# Refining a nanobody against an archaeal RNA-binding protein

The target, an archaeal RNA-binding protein or possibly one domain of it: MRGARKMRIARRMASQSPTIRIGKAGITQGLVDEVSKQLDKRRVVKLRVLKSFLAEKTVEDVAADLARKTGSTLVEVRGHTFVLYRRRRLARRSK

The starting nanobody, numbered sequentially rather than by an antibody scheme: QVQLQESGGGLVQPGGSLRLSCAASGTTISNRAMGWYRQAPGKERELVASIYSLDQTRYAESVEGRFTISRDNVKNTLYLQMNSLKPEDTAMYYCRDYTTQSWGQGTQVTVSS

Computed backbone of the complex, before any changes:
């Protein structure tokens, strides 16, 4: 069931332009916050890693690091793009 | 923490087959992004194959059609099936967990007549 939802999301995102780009500054706290906001809103985000950042790192390196920092799941990698997914977090209790 | 242990390497003739195993402990590997890398003497470590959270796979062009990455969630083990081996596949092969950035110790594959 979760696999089917993730697959449907991945297929949809494969046909769309990346919403966030990762450049020379790399994975900053501001980027992590922006990605988390997108995941909260849409549960899925597609990112492109600009060539300038890939000089020292692979797309897999970047995607894994960002997934860890956002608590999300790496769903797919295509070329220099990747898709992260995060289930909607439960509303904060008693807050 | 995550510990990865590779096995299954060895000496094989060109055209032969091997299956590498990467036993994981300290976490379950289901839905984890993981990969196989290799390093030949005097060369940089290079990506061979990756598997992502929904079991989508990606391969280096040099191995596509010959190698298959897979996992067994019950045995908590990542595999690399290597068919039609060539001398240029000779390398130390490493398992990697992308989430923790952990690496195994490596297993040697030697393809020689």
């Amino acid at each position: 069931m979760r696999g089917a939802r993730k697959m449907r999301i991945a297929r949809r995102m494969a046909s769309q332009s990346p919403t966030i780009r990762i450049g020379k500054a790399g994975i900053t706290q501001g980027l992590v916050d922006e990605v988390s906001k997108q995941l909260d809103k849409r549960r899925v985000v597609k990112l492109r890693v600009l060539k300038s950042f890939l000089a020292e790192k692979t797309v897999e390196d970047v995607a894994a690091d960002l997934a860890r920092k956002t608590g999300s799941t790496l769903v797919e990698v295509r070329g220099h793009t990747f898709v992260l997914y995060r289930r909607r977090r439960l509303a904060r209790r008693s807050k | 923490q995550v510990q990865l242990q590779e096995s299954g390497g060895g000496l094989v003739q060109p055209g032969g087959s091997l299956r590498l195993s990467c036993a994981a402990s300290g976490t379950t590997i289901s839905n984890r992004a993981m990969g196989w890398y290799r390093q030949a003497p005097g060369k940089e470590r290079e990506l061979v194959a990756s598997i992502y959270s929904l079991d989508q796979t990606r391969y280096a062009e040099s191995v596509e059609g010959r190698f298959t990455i897979s996992r067994d969630n019950v045995k908590n083990t990542l595999y690399l099936q290597m068919n039609s081996l060539k001398p240029e596949d000779t390398a130390m092969y490493y398992c990697r967990d992308y989430t923790t950035q952990s690496w195994g110790q490596g297993t040697q594959v030697t393809v020689s007549s």

Every structure and binding effect here is a model's informed guess, not a measurement.

## Y to N at position 52, R to S at position 58

The starting nanobody is the first template, the design a candidate must beat. Its Y52 hydrogen-bonds to target E60 and rests against L74 and V77, while its R58 forms a salt bridge with E60 and touches V77. Is this candidate predicted to bind more tightly?

No, far less tightly, and the model cannot place it reliably. Shortening both side chains probably strips away packing and charge pairing together.

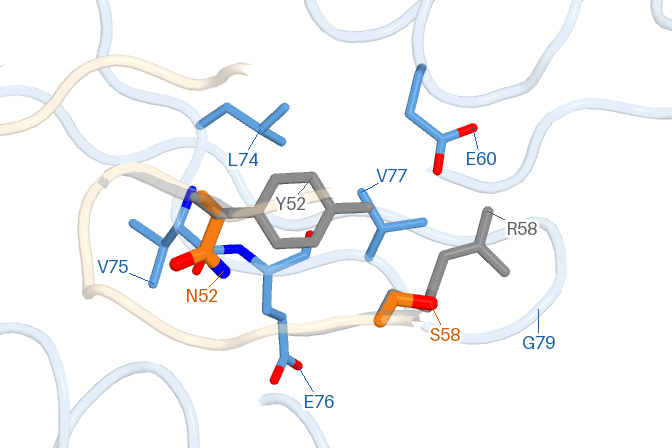
Binder swaps Y to N at 52 and R to S at 58 near target E60, L74 and V77, with old side chains gray, new ones orange and target residues blue. Throughout, dashed lines are the polar contacts of just the one model drawn; a bond that most other predictions lack is treated as absent in the text.

## Q to H at position 56, Y to D at position 98

Binder Q56 hydrogen-bonds to the backbone of target V77, and binder Y98 lies against the helix carrying E60 and A64. For someone ordering this candidate, is the forecast better or worse?

Much worse, with no dependable pose. Aspartate may be repelled by target E60 and D61, though histidine could share the blame.

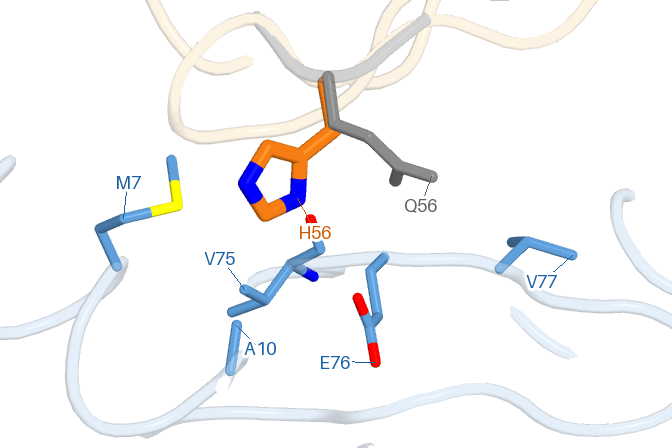
Q to H at binder position 56, beside target V75, E76 and V77.

## Y to S at position 52

This swap removes the binder's tyrosine from target E60, L74 and V77 but leaves binder R58 intact. What is the modelled impact on the bound state?

It is strongly destabilised, and no clear binding mode emerges. Serine keeps a hydroxyl but presumably cannot reach far enough or replace the ring's packing.

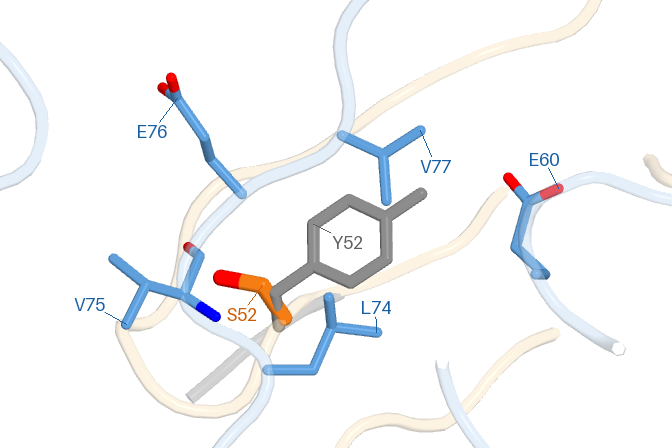
Y to S at binder position 52, near target E60, L74 and V77.

## Y to G at position 98

Binder Y98 covers target E60 and A64. Would the predictions justify keeping glycine here?

No, expected binding falls sharply and the placement is uncertain. Glycine adds no charge, so lost packing or a floppier CDR3 loop is the likely cause.

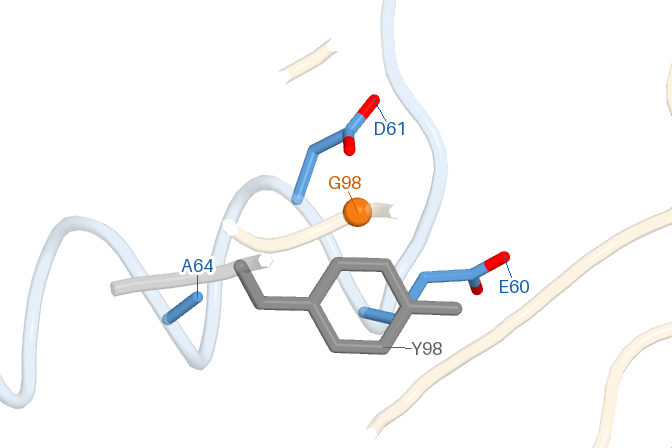
Y to G at binder position 98, with target E60, D61 and A64.

## Q to V at position 56, R to P at position 96

Binder Q56 bonds to target V77's backbone, and binder R96 pairs with target D61. Would these swaps make predicted binding worse or better?

Worse, without a trustworthy pose. Neither new side chain can make those polar contacts, and proline may also distort CDR3.

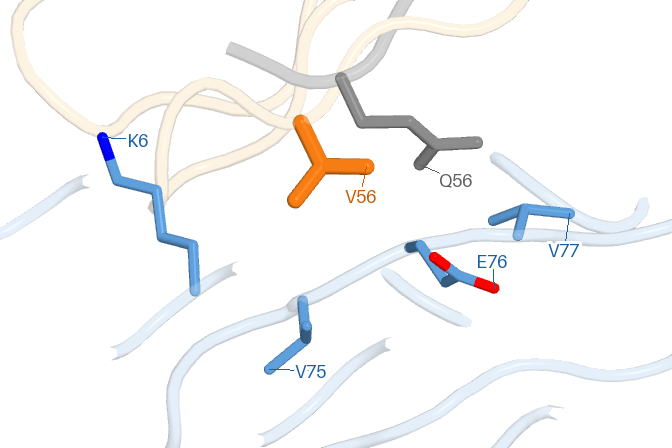
Q to V at binder position 56, near target K6, V75 and V77.

## L to W at position 54, T to E at position 100

Binder L54 touches target M7, while binder T100 has no lasting contact. Does the model expect a tighter complex?

Yes, and this candidate becomes the template. The pose shifts, bringing W54 against target K6, I9, T73, V75 and Y85, while binder Q56 loses its backbone bond. Binder E100 still finds no steady partner. The broad indole ring, bridging helix and sheet, plausibly explains the gain, although neither swap is tested alone.

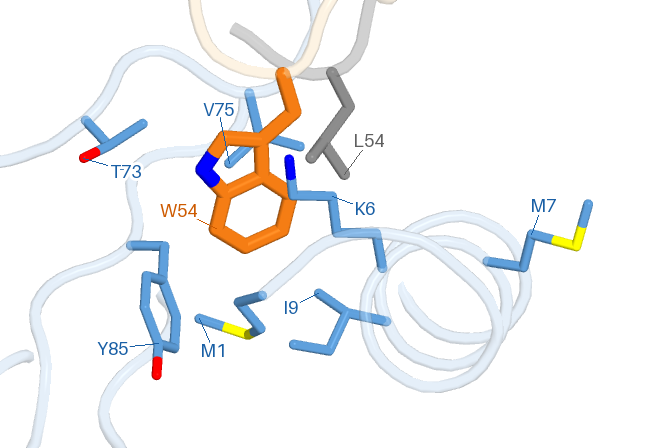
L to W at binder position 54, among target K6, M7, I9, T73, V75 and Y85.

## Y to W at position 52

Binder Y52 now hydrogen-bonds to target E60 and lies along L74, E76 and V77. Would a tryptophan version be a better or worse order, by prediction?

Far worse, and its pose is unresolved. The larger ring may not fit, and it lacks tyrosine's hydroxyl.

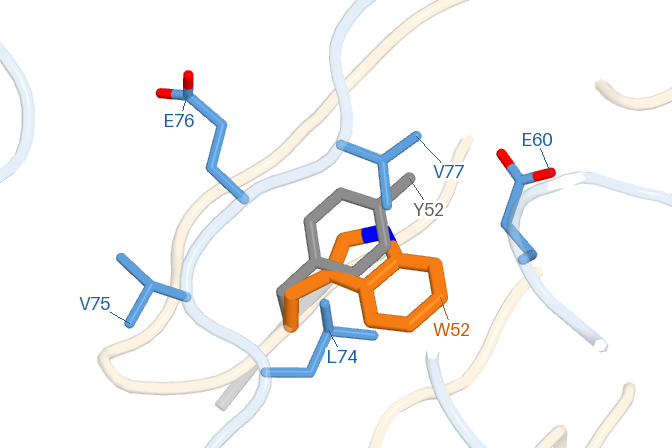
Y to W at binder position 52, beside target E60 and L74 to V77.

## A to I at position 33, Y to F at position 98

Binder A33 only grazes target L74, and binder Y98 rests on target E60. How does the computed bound state respond?

It is greatly destabilised, with no convincing arrangement. Added bulk at 33 or the missing hydroxyl at 98 could be responsible.

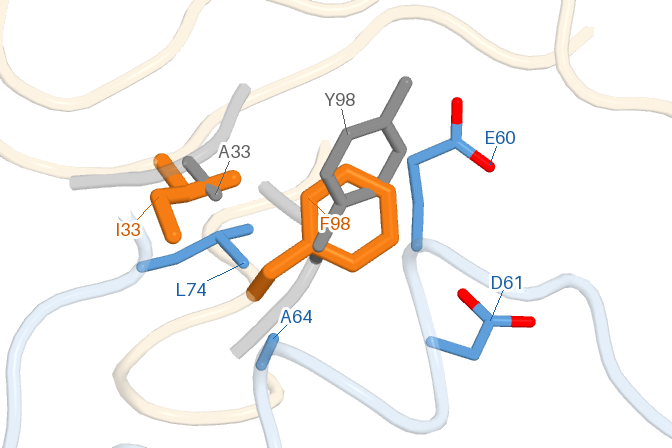
Binder swaps A to I at 33 and Y to F at 98, with target E60, D61, A64 and L74.

## A to I at position 33

Here the binder's alanine at the edge of target L74 is replaced on its own. Is the swap predicted to be worth keeping?

No, modelled binding drops steeply and the pose is again doubtful. Isoleucine alone is enough to upset this template, perhaps through crowding.

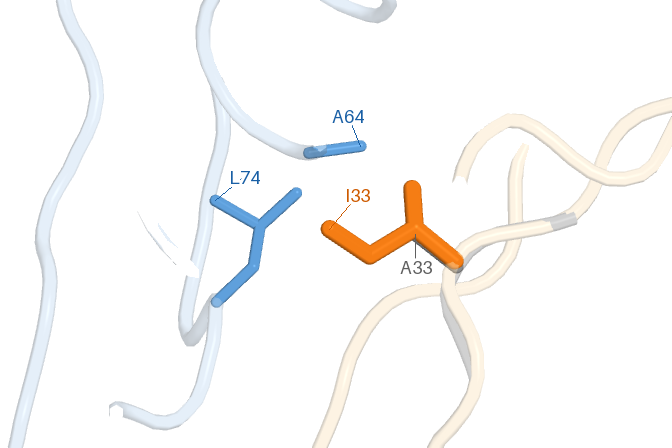
A to I at binder position 33, near target A64 and L74.

## S to G at position 53, Y to F at position 98

Binder S53 touches target T73 and bonds to L74's backbone through both its own backbone and its side chain. Binder Y98 sits on target E60. Would the pair hurt or help expected binding?

They help, and both enter the template. G53 keeps the backbone-to-backbone bond, and F98 stays on E60. Binder L47 now touches target E60 and binder Q56 bonds to target V75's backbone, while Y52 loses its E60 bond and W54 leaves T73. Glycine may let CDR2 settle against the target strand, but the credit cannot be divided.

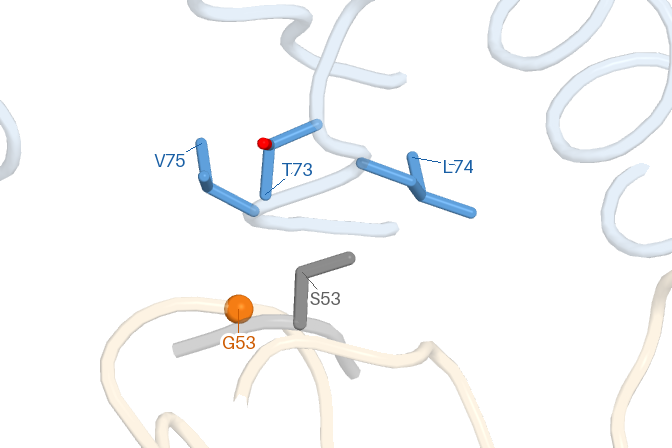
S to G at binder position 53, alongside target T73, L74 and V75.

## Y to F at position 52, G to Q at position 53

Binder Y52 lines the target strand from L74 to V77, and binder G53 bonds to L74's backbone. Is binding predicted to tighten?

No, it weakens greatly. F52 still packs against the target, but Q53 trades the backbone bond for contact with V75, and binder W54 leaves target Y85. New contacts from binder S50, R58 and F98 apparently cannot compensate for the disrupted strand pairing.

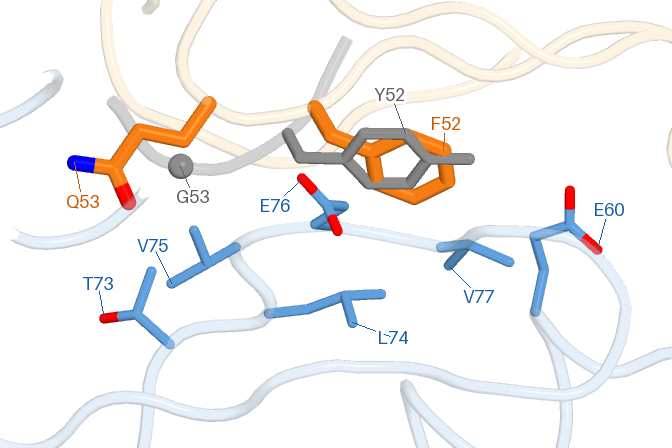
Binder swaps Y to F at 52 and G to Q at 53, with target E60 and T73 to V77.

## G to P at position 53, R to E at position 96

Binder G53 holds target L74's backbone, and binder R96 pairs with target D61. Does the model rate this a better or worse candidate to order?

Much worse. The nanobody docks differently, with P53 against target K69 and E96 lacking a steady partner. Proline has no backbone NH to donate, and glutamate would repel D61, so either could spoil the original fit.

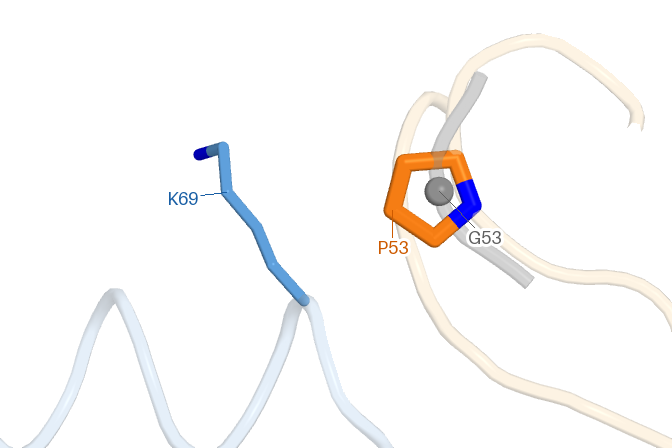
G to P at binder position 53, with target K69.

## Q to H at position 56, R to N at position 96

Binder Q56 bonds to target V75's backbone, while binder R96 bridges to target D61. What happens to the predicted bound state?

It is heavily destabilised, leaving no reliable pose. Short, neutral asparagine cannot form the salt bridge, and histidine may miss the backbone.

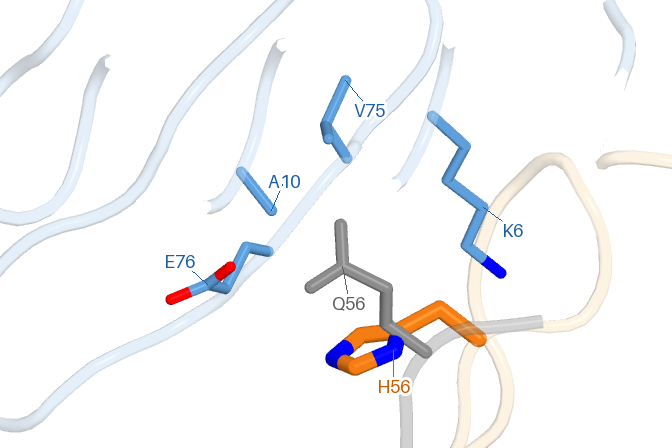
Q to H at binder position 56, near target K6, A10, V75 and E76.

## W to E at position 54

Binder W54 nestles among target K6, I9, V75 and Y85. Would glutamate earn its place in the model?

No, predicted binding declines drastically and the docking is uncertain. Despite the nearby lysine, this patch seems to need a broad nonpolar surface more than an opposite charge.

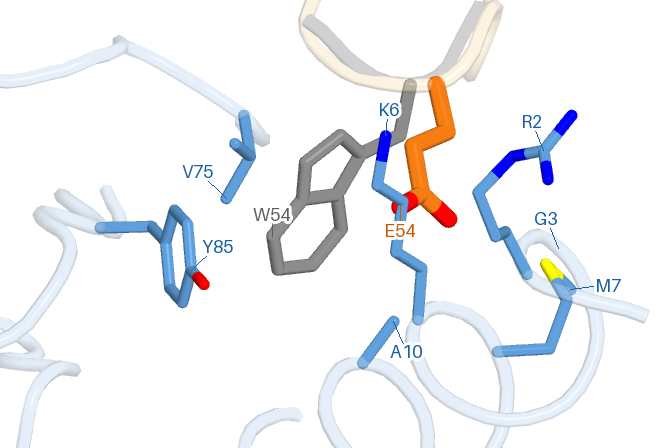
W to E at binder position 54, near target K6, M7, V75 and Y85.

## G to T at position 53, Q to E at position 56

Binder G53 and Q56 bond to the target backbone at L74 and V75, respectively. Would these swaps worsen or improve computed binding?

They worsen it greatly, and no firm pose appears. Branched threonine may crowd the strand, while glutamate loses glutamine's hydrogen-bond donor and brings negative charge near target E76.

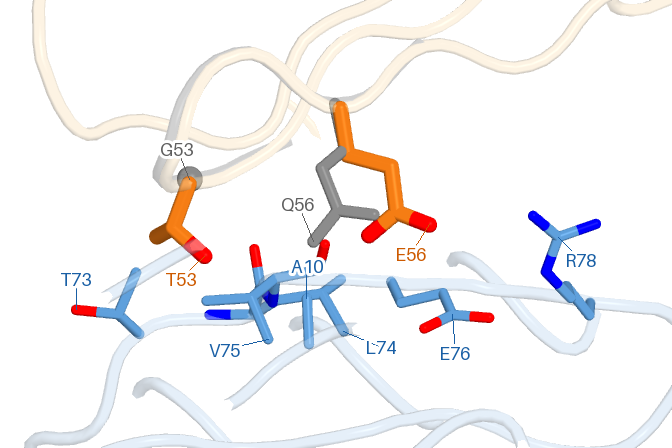
Binder swaps G to T at 53 and Q to E at 56, along target T73 to E76.

## A to I at position 33

In the template carrying G53 and F98, binder A33 rests on target L74. Is isoleucine predicted to tighten binding?

Yes, by a large margin, and it joins the template. I33 reaches target E60, A63, A64 and L74, and binder S50 gains a hydrogen bond to E60. Binder L47 moves to target T58, while W54 loses I9 and Q56 loses its backbone bond.

This candidate differs from the earlier, unsuccessful one with I33 and F98 only in having glycine instead of serine at 53. Glycine probably permits a fit in which isoleucine fills the space between helix and strand.

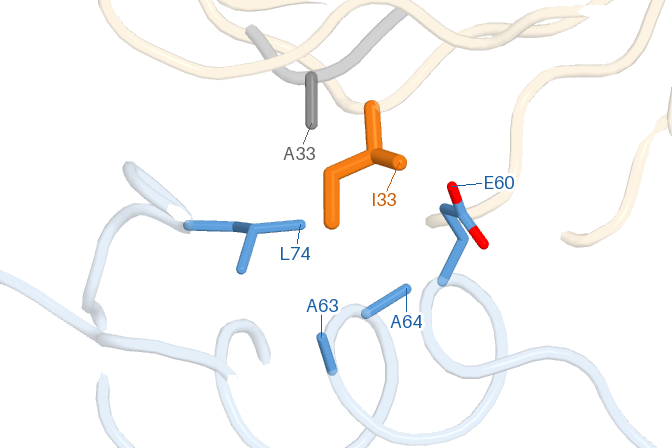
A to I at binder position 33, among target E60, A63, A64 and L74.

## Y to F at position 52, F to I at position 98

Binder Y52 lines target L74 to V77 and now hydrogen-bonds to V77's backbone. Binder F98 covers target E60 and D61. Is this candidate forecast to be a better or worse order?

Far worse. F52 keeps the packing but loses the bond, and I98 touches only E60. Binder L47 regains target E60, but I33 loses A63 and W54 loses M7. Both the missing hydroxyl and the missing ring may contribute.

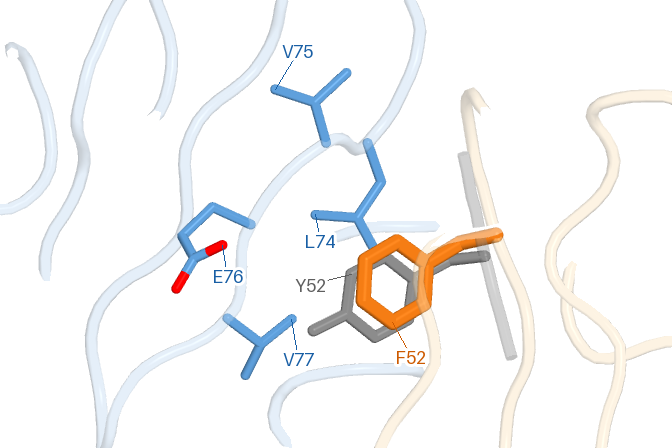
Y to F at binder position 52, against target L74 to V77.

## What this target wants from a binder

The best design carries I33, G53, W54, F98 and E100. It has a confidently modelled interface and is predicted to bind far better than the starting nanobody.

Its sequence: QVQLQESGGGLVQPGGSLRLSCAASGTTISNRIMGWYRQAPGKERELVASIYGWDQTRYAESVEGRFTISRDNVKNTLYLQMNSLKPEDTAMYYCRDFTEQSWGQGTQVTVSS

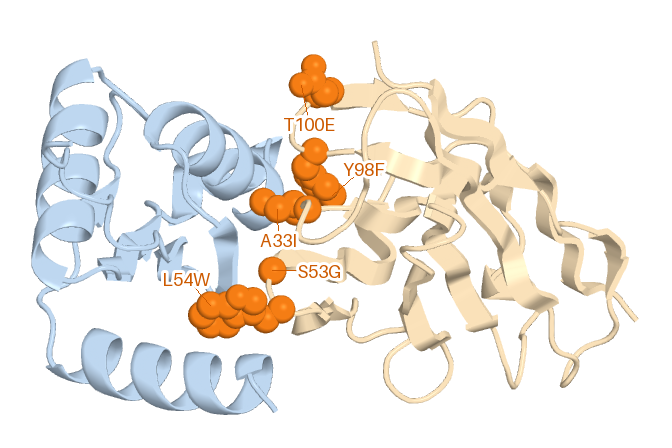
The whole final complex, with the target pale blue, the binder pale orange and side chains that differ from the start as orange spheres.

Along the target's L74 to V77 strand, the predictions favor tyrosine at binder position 52 for packing and hydrogen bonding, and glycine at 53 for close backbone pairing. They favor tryptophan at 54, against target K6, M7, A10, V75 and Y85. On the target helix bearing E60, they favor an aromatic ring at binder position 98 and isoleucine at 33, the latter only in the template with G53.

Binder R58 and R96 pair with the target's acidic E60 and D61, and binder S50 adds a hydrogen bond to E60. Binder Q56 ends up against target M7. Both arginines and the glutamine look worth keeping, though they are replaced only alongside other swaps. Binder E100 has no demonstrated role.

The predictions argue against shrinking or enlarging the binder's Y52, putting bulk or proline at 53, removing the rings at 54 and 98, and facing target E60 and D61 with acidic side chains.